# Minibinder design against a MIP18 family-like protein

The starting design was a helical 70-residue minibinder lying across a largely loop-built surface of its target, a MIP18 family-like domain-containing protein from unclassified Deltaproteobacteria. All structures and outcomes here were computed, and no affinity was measured.

Target sequence: MSSETNPQNEELGAMDGEEQEASSRPAGEAASVGLDTEAVKEEVIRSLHRVYDPEIPVNIYELGLIYSVEVAVDGVVTIEMTLTSPACPVAGSLPGEVEAMAGTVEGVTLVTVNLTWDPPWTPYKMSEAARLELNFW

Starting design: PPGPGAGSPLEQIRLRHEALVKAESPEELERRLIESFGDSPEVREWARLIARDWFSPEMAGFREEVIARQ

A model of the two together, with the target as the first chain:
């Protein structure tokens, strides 16, 4: 009888998140791929809290513009994001700012930012705290 | 009806919220959004996606909750 309503926007970008690789057999000390992708993802998400939509005084993560963050073992970060509307006058600059900010995180080798309109952003993508702070509930 | 580029960014979010709450069908929601944001091919497709998503089965419980709060 549970609602499938997940309150966290920071649902795992990788759907396998809770399964720490079951094949984590340490076959020796060859840790050439030792990137802690979950830690990098968390740092990237934290860094995105420092990016603001120029029209709304809420960081873009609390605004709900970041749909997913995936971190590969080679440090490639793929971010899917959107904008509040397709007519946003700064649409050309915000994805670049996201790319630059995510690129400051240790372990990141490349950032790819994909702008998508599906699903479209609505005010209900904002965190509840952001909606309350903006007097919009 | 408010036109494109209405006032503050918060006003734009509010106009969108009004459309979501007031529309009783996907077609009405699309029309309200086009009226608020301008009639262009890009806005029309965006409005269609919003209407599809808002009226989807996955959104139904949340939509009912939002409407009940009005």
């Amino acid at each position: 009888m549970s609602s499938e309503t997940n309150p966290q926007n920071e649902e795992l970008g990788a759907m396998d998140g809770e399964e720490q690789e079951a094949s984590s057999r340490p076959a020796g000390e060859a840790a050439s791929v030792g990137l802690d992708t979950e830690a990098v993802k968390e740092e990237v998400i934290r860094s995105l809290h420092r990016v603001y939509d120029p029209e709304i005084p809420v960081n873009i993560y609390e605004l709900g513009l970041i749909y997913s963050v995936e971190v590969a073992v080679d440090g490639v970060v793929t971010i899917e994001m959107t904008l509040t509307s397709p007519a946003c006058p700064v649409a050309g600059s915000l994805p670049g700012e996201v790319e630059a900010m995510a690129g400051t995180v240790e372990g990141v080798t490349l950032v790819t930012v994909n702008l998508t309109w599906d699903p479209p952003w609505t005010p209900y993508k904002m965190s509840e705290a952001a909606r309350l702070e903006l007097n919009f509930w | 009806p408010p036109g494109p580029g209405a006032g503050s960014p918060l006003e734009q979010i509010r106009l969108r919220h009004e459309a979501l709450v007031k529309a009783e069908s996907p077609e009405e929601l699309e029309r309200r959004l086009i009226e608020s944001f301008g009639d262009s091919p890009e806005v029309r497709e965006w409005a269609r996606l919003i209407a599809r998503d808002w009226f989807s089965p996955e959104m139904a419980g949340f939509r009912e909750e939002v409407i009940a709060r009005q």

Binder helix 1 ran from the target's Glu55 and Ile56 to its Trp121, Pro123 and Phe136. Helix 3 covered target Ser85, Pro86, Trp117 and Pro120, while side chains from helices 1, 3 and 4 surrounded target Tyr124. A script chose the mutations, and each variant was compared with its parent, the best design up to that point.

Variant 1. With E42W and D53L, the binder likely ranked far below the parent. Binder Glu42 had grazed target Pro86, and binder Asp53 had rested on Pro120. Both helix 3 acids became hydrophobic, but no reliable pose emerged to show which mattered.

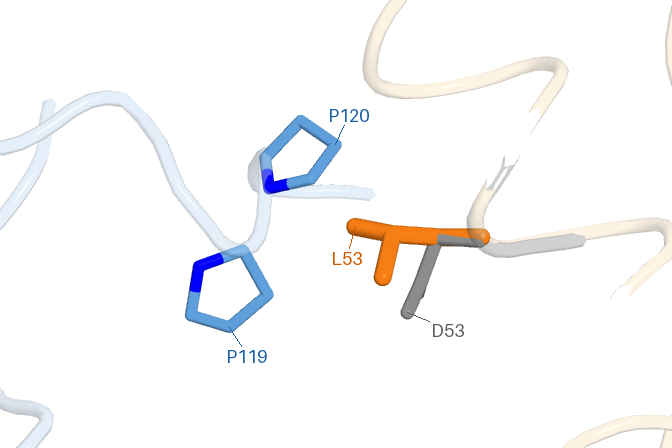
D53L, overlaid on the parent's pose near target Pro119 and Pro120, with the old side chain gray, the new one orange and the target blue. Throughout, dashed lines are the polar contacts of just the one model drawn; the text counts only contacts that most of the models share.

Variant 2. If tested, V43I with I50Q was expected to come out ahead of the parent. In helix 3, Gln50 kept the isoleucine's packing on target Pro120 and added a hydrogen bond to the Trp121 backbone, suggesting that an amide suited this loop. Ile43 brushed target Ala87 instead of Pro86. Binder Pro9 also gained packing on target Ile56, and binder Arg16 a hydrogen bond to the Trp121 backbone. Neither mutation was isolated, and both were carried forward.

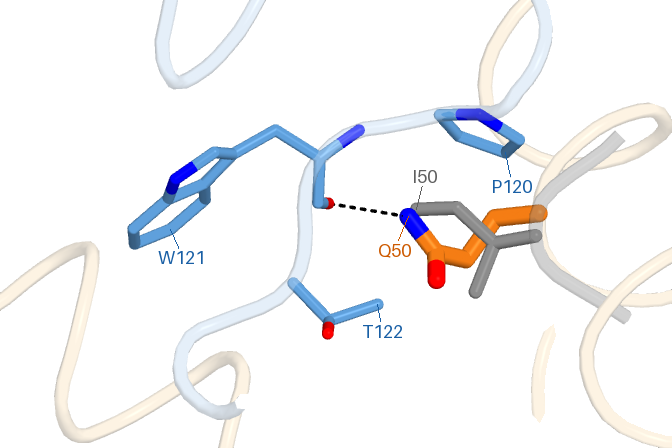
I50Q beside target Pro120, Trp121 and Thr122.

Variant 3. For R14K and W54F, the predicted effect on complex formation was a loss. Binder Arg14 had only skimmed target Phe136, whereas binder Trp54 had packed on Tyr124. The smaller phenylalanine may have covered that tyrosine less well, although the variant's placement was uncertain.

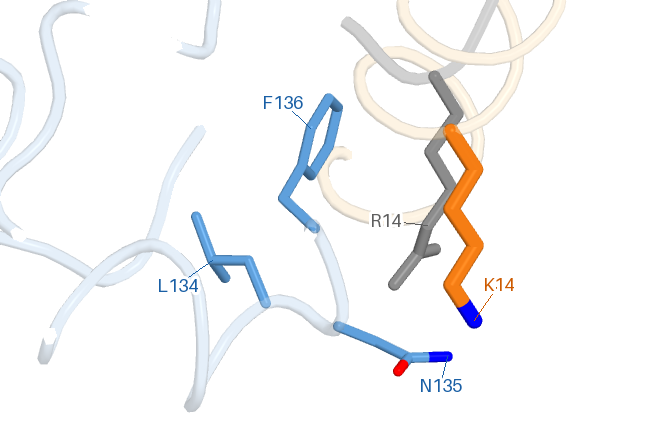
R14K near target Leu134, Asn135 and Phe136.

Variant 4. I13M and F62W likely placed the binder below the parent. Binder Met13 kept target Trp121 and Phe136 but exchanged Pro123 for Met126. In helix 4, Trp62 hardly reached target Tyr124, on which Phe62 had packed. Both replacements stayed hydrophobic, so shape may have been the problem.

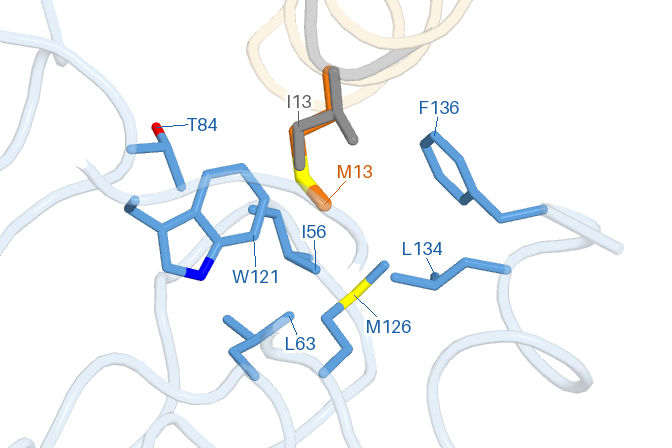
I13M among target residues including Trp121, Met126 and Phe136.

Variant 5. A design carrying P1S, L10F and R14N was expected to finish behind the parent. Binder Phe10 retained the leucine's contact with target Leu134 and added Pro57. Position 1 still made no lasting contact, and position 14 remained marginal to target Phe136. These contacts did not explain the decline.

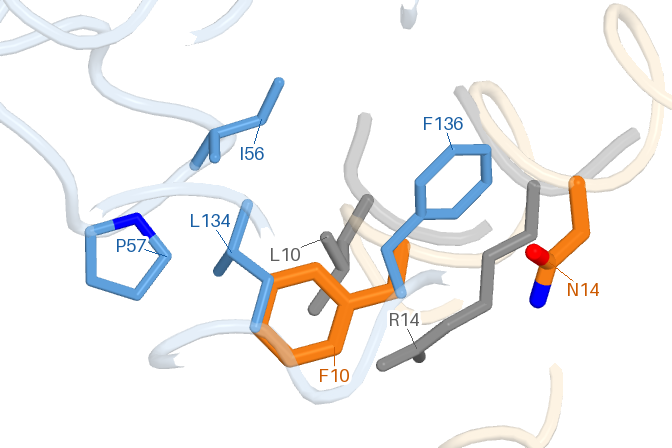
L10F and R14N near target Ile56, Pro57, Leu134 and Phe136.

Variant 6. I13P with L49I brought a large predicted loss in complex formation. Binder Ile13 had packed on target Trp121, Pro123 and Phe136, and binder Leu49 on Trp117 and Pro120. The variant could not be placed with confidence. Proline lacks a backbone NH and may have disrupted helix 1.

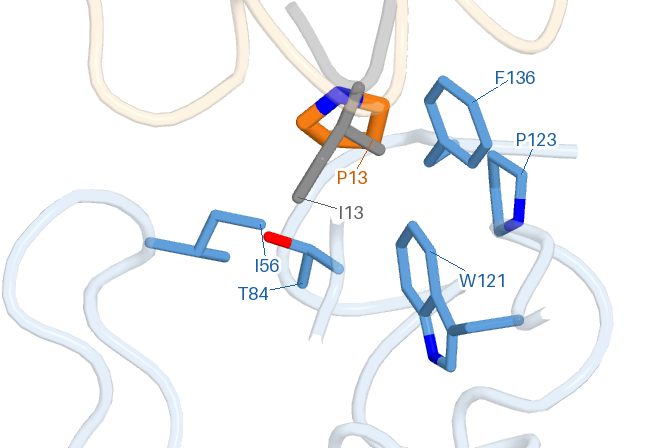
I13P facing target Ile56, Trp121, Pro123 and Phe136.

Variant 7. With R14E, Q50E and R69K, the binder was predicted to rank below the parent, and its pose was unresolved. The binder's arginines had been peripheral, near target Phe136 and Trp137 respectively. Unlike Gln50, a charged glutamate cannot donate a side-chain hydrogen bond, which may have cost the link to the target's Trp121 backbone.

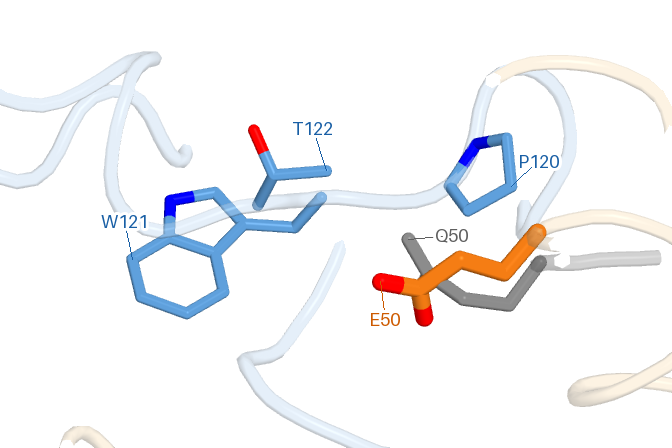
Q50E alongside target Pro120, Trp121 and Thr122.

Variant 8. In a test, W46K with F62N was expected to trail the parent by a wide margin. Binder Trp46 had covered target Ser85 and Pro86, and binder Phe62 had met Tyr124. No dependable pose remained, plausibly because polar side chains replaced aromatic packing surfaces in both helices 3 and 4.

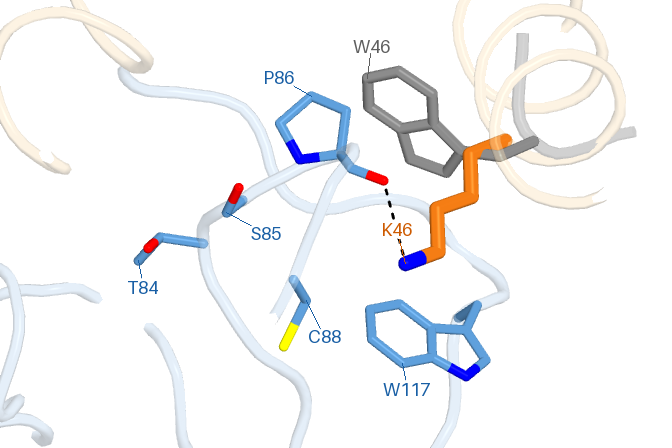
W46K near target Thr84, Ser85, Pro86 and Trp117.

Variant 9. The modelled consequence of L10I, Q12Y and L20H was a large loss in binding. Along binder helix 1, Leu10 had packed on target Leu134, Gln12 had grazed Ser85, and Leu20 had lain against Thr122 and Tyr124. Altered branching, added bulk or a polar ring could each have hurt, and no trustworthy pose distinguished them.

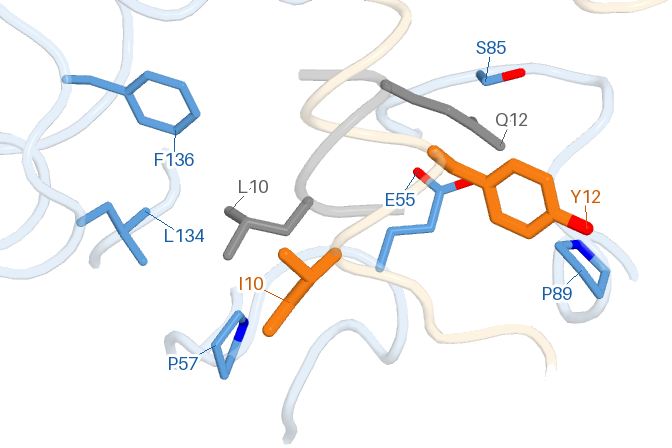
Q12Y and L10I with target residues including Ser85, Pro89 and Leu134.

Variant 10. Q50Y and Q70M likely put the binder far below the parent, with no clear binding position. The binder's terminal Gln70 had made no stable contact, so suspicion fell on position 50. A tyrosine ring there may have crowded target Pro120 while giving up the amide's bond to Trp121.

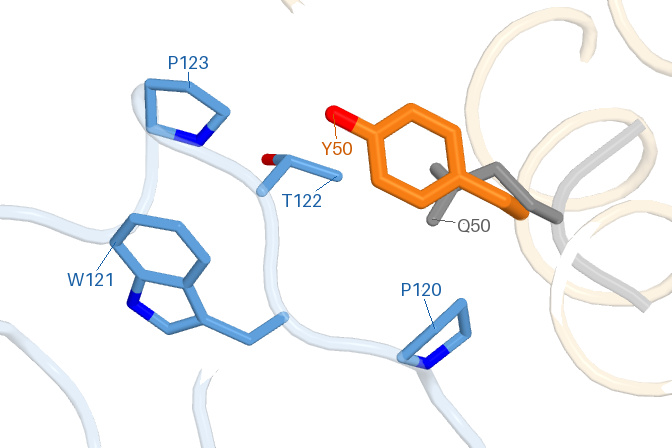
Q50Y next to the target stretch from Pro120 to Pro123.

Variant 11. If tested, P9R with D53E was expected to fall behind the parent. Binder Arg9 kept the proline's packing on target Glu55 and Ile56 and reached Cys88 and Pro89. It also formed salt bridges with the target's Asp53 and Glu55, and its backbone hydrogen-bonded to Glu55. Binder Glu53 still packed on target Pro120. The richer contacts left the result unexplained, though exposed salt bridges often yield little because they compete with water.

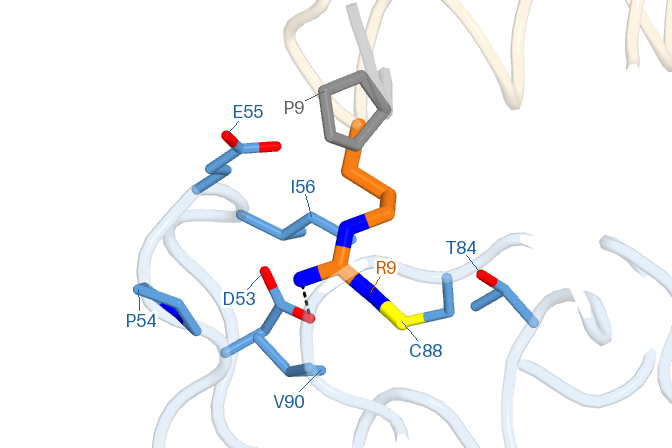
P9R near target Asp53, Glu55, Ile56 and Cys88.

Variant 12. I13T, I43V and D53N produced a large predicted loss, leaving the complex poorly defined. Binder Ile43 had only brushed target Ala87, and binder Asp53 had packed on Pro120. The smaller, polar Thr13 may have been a poor match for the hydrophobic patch of target Trp121, Pro123 and Phe136.

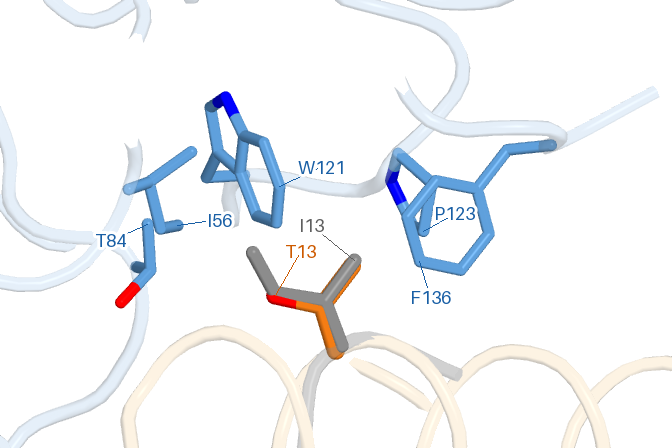
I13T opposite target Trp121, Pro123 and Phe136.

Variant 13. With H17R, Q50W and V66E, the binder likely ranked far below the parent. Binder His17 had hydrogen-bonded to target Tyr124 and packed on it and Phe136, while binder Val66 also lined Tyr124. New charges around that ring, or tryptophan's bulk at target Pro120, could account for the absence of a convincing pose.

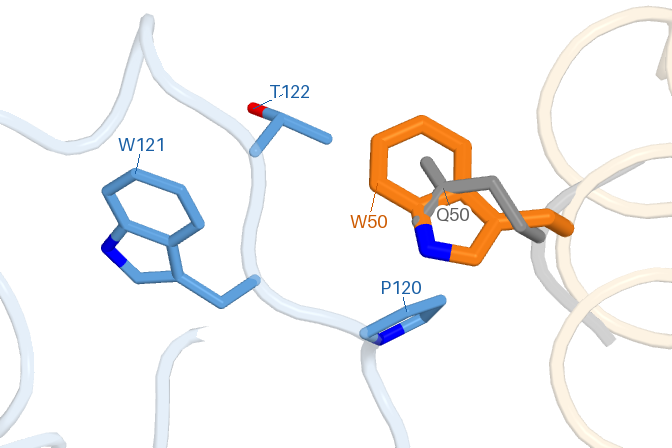
Q50W, overlaid on the parent's pose beside target Pro120, Trp121 and Thr122.

Variant 14. V21I, E30R and R52W were expected to come out ahead of the parent in a test. Binder position 21 stayed at the fringe of target Tyr124, and position 30 still lacked a steady contact. Trp52 gave up the arginine's salt bridge to target Asp118 without finding a new partner. Binder Ile13 gained packing on target Thr84, but the contacts offered no clear cause. All three mutations entered the new parent.

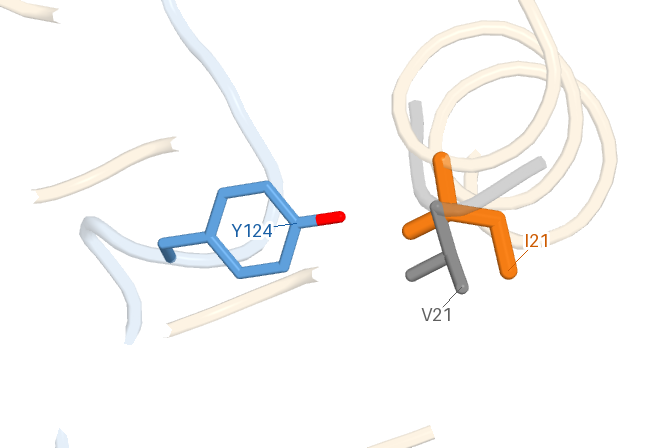
V21I near target Tyr124.

Variant 15. For P9S and I13L, the computed effect on binding was a loss. Binder Ser9 hydrogen-bonded to target Asp53 and, through its backbone, to Glu55, but no longer packed on Glu55. Binder Leu13 exchanged target Pro123 for Ile56, and binder Leu20 shifted from Tyr124 to Pro123. The new polar bonds may not have made up for this repacking of helix 1.

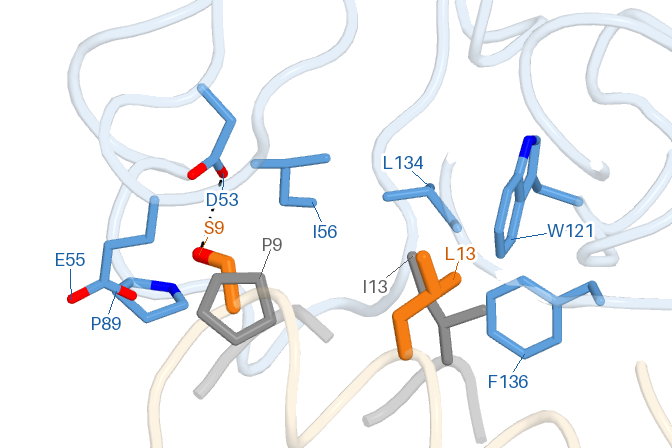
I13L and P9S among target residues including Asp53, Glu55, Ile56 and Trp121.

Variant 16. With R16I and K22E, the binder likely ranked far above the parent. Binder Arg16 had hydrogen-bonded to the backbone of target Thr84 and Trp121 and packed on Pro123. Ile16 gave up those bonds and packed on both Trp121 and Pro123, plausibly sparing the cost of burying a charge beside nonpolar rings. Binder Gln50 regained its bond to the Trp121 backbone, which had evidently lapsed in the parent, while binder Glu42 lost packing on target Pro86. Position 22 had no steady contact before or after, although its charge reversal could have contributed. Both mutations were kept.

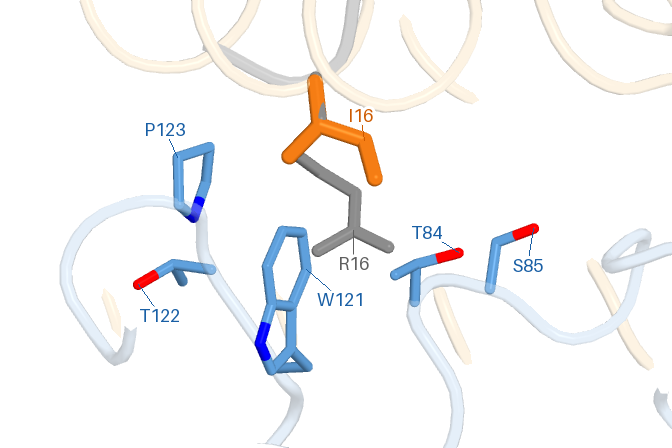
R16I near target Thr84, Trp121 and Pro123.

Variant 16 was the best design overall, with a confidently modelled interface and a predicted ranking far above the start. It carried R16I, V21I, K22E, E30R, V43I, I50Q and R52W.

Final design: PPGPGAGSPLEQIRLIHEALIEAESPEELRRRLIESFGDSPEIREWARLQAWDWFSPEMAGFREEVIARQ

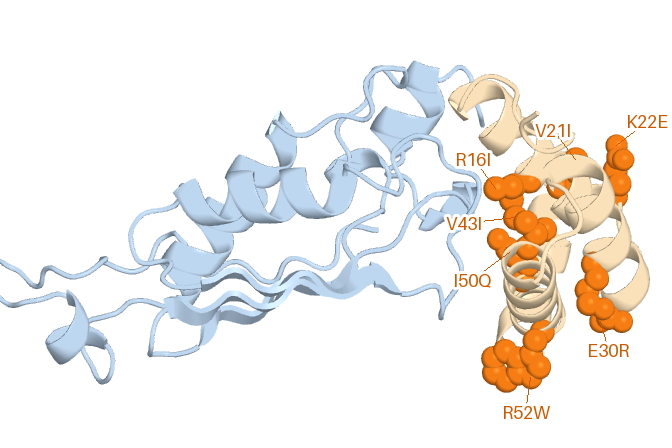
The final complex, with the target pale blue, the binder pale orange and side chains that differ from the start as orange spheres.

The predictions favored compact hydrophobic side chains against the target's Trp121 and Pro123, supplied by binder Ile13 and Ile16. They favored enclosing target Tyr124 with binder Leu20, Trp54, Phe62 and Val66, with His17 providing a hydrogen bond. Along helix 3, the preferred arrangement put Trp46 over target Ser85 and Pro86, Leu49 on Trp117, and Gln50 and Asp53 on Pro120, with the neutral Gln50 amide bonding to the Trp121 backbone. Binder Pro9 and Leu10 covered target Ile56.

Because mutations always came in groups, the cautions for single positions were inferences. The predictions argued against replacing binder Ile13, even with leucine or methionine, against an acid or large ring at position 50, and against polar substitutes for the side chains packing on target Pro86 and Tyr124. Well-fitted nonpolar packing generally appeared to matter more than salt bridges at the rim.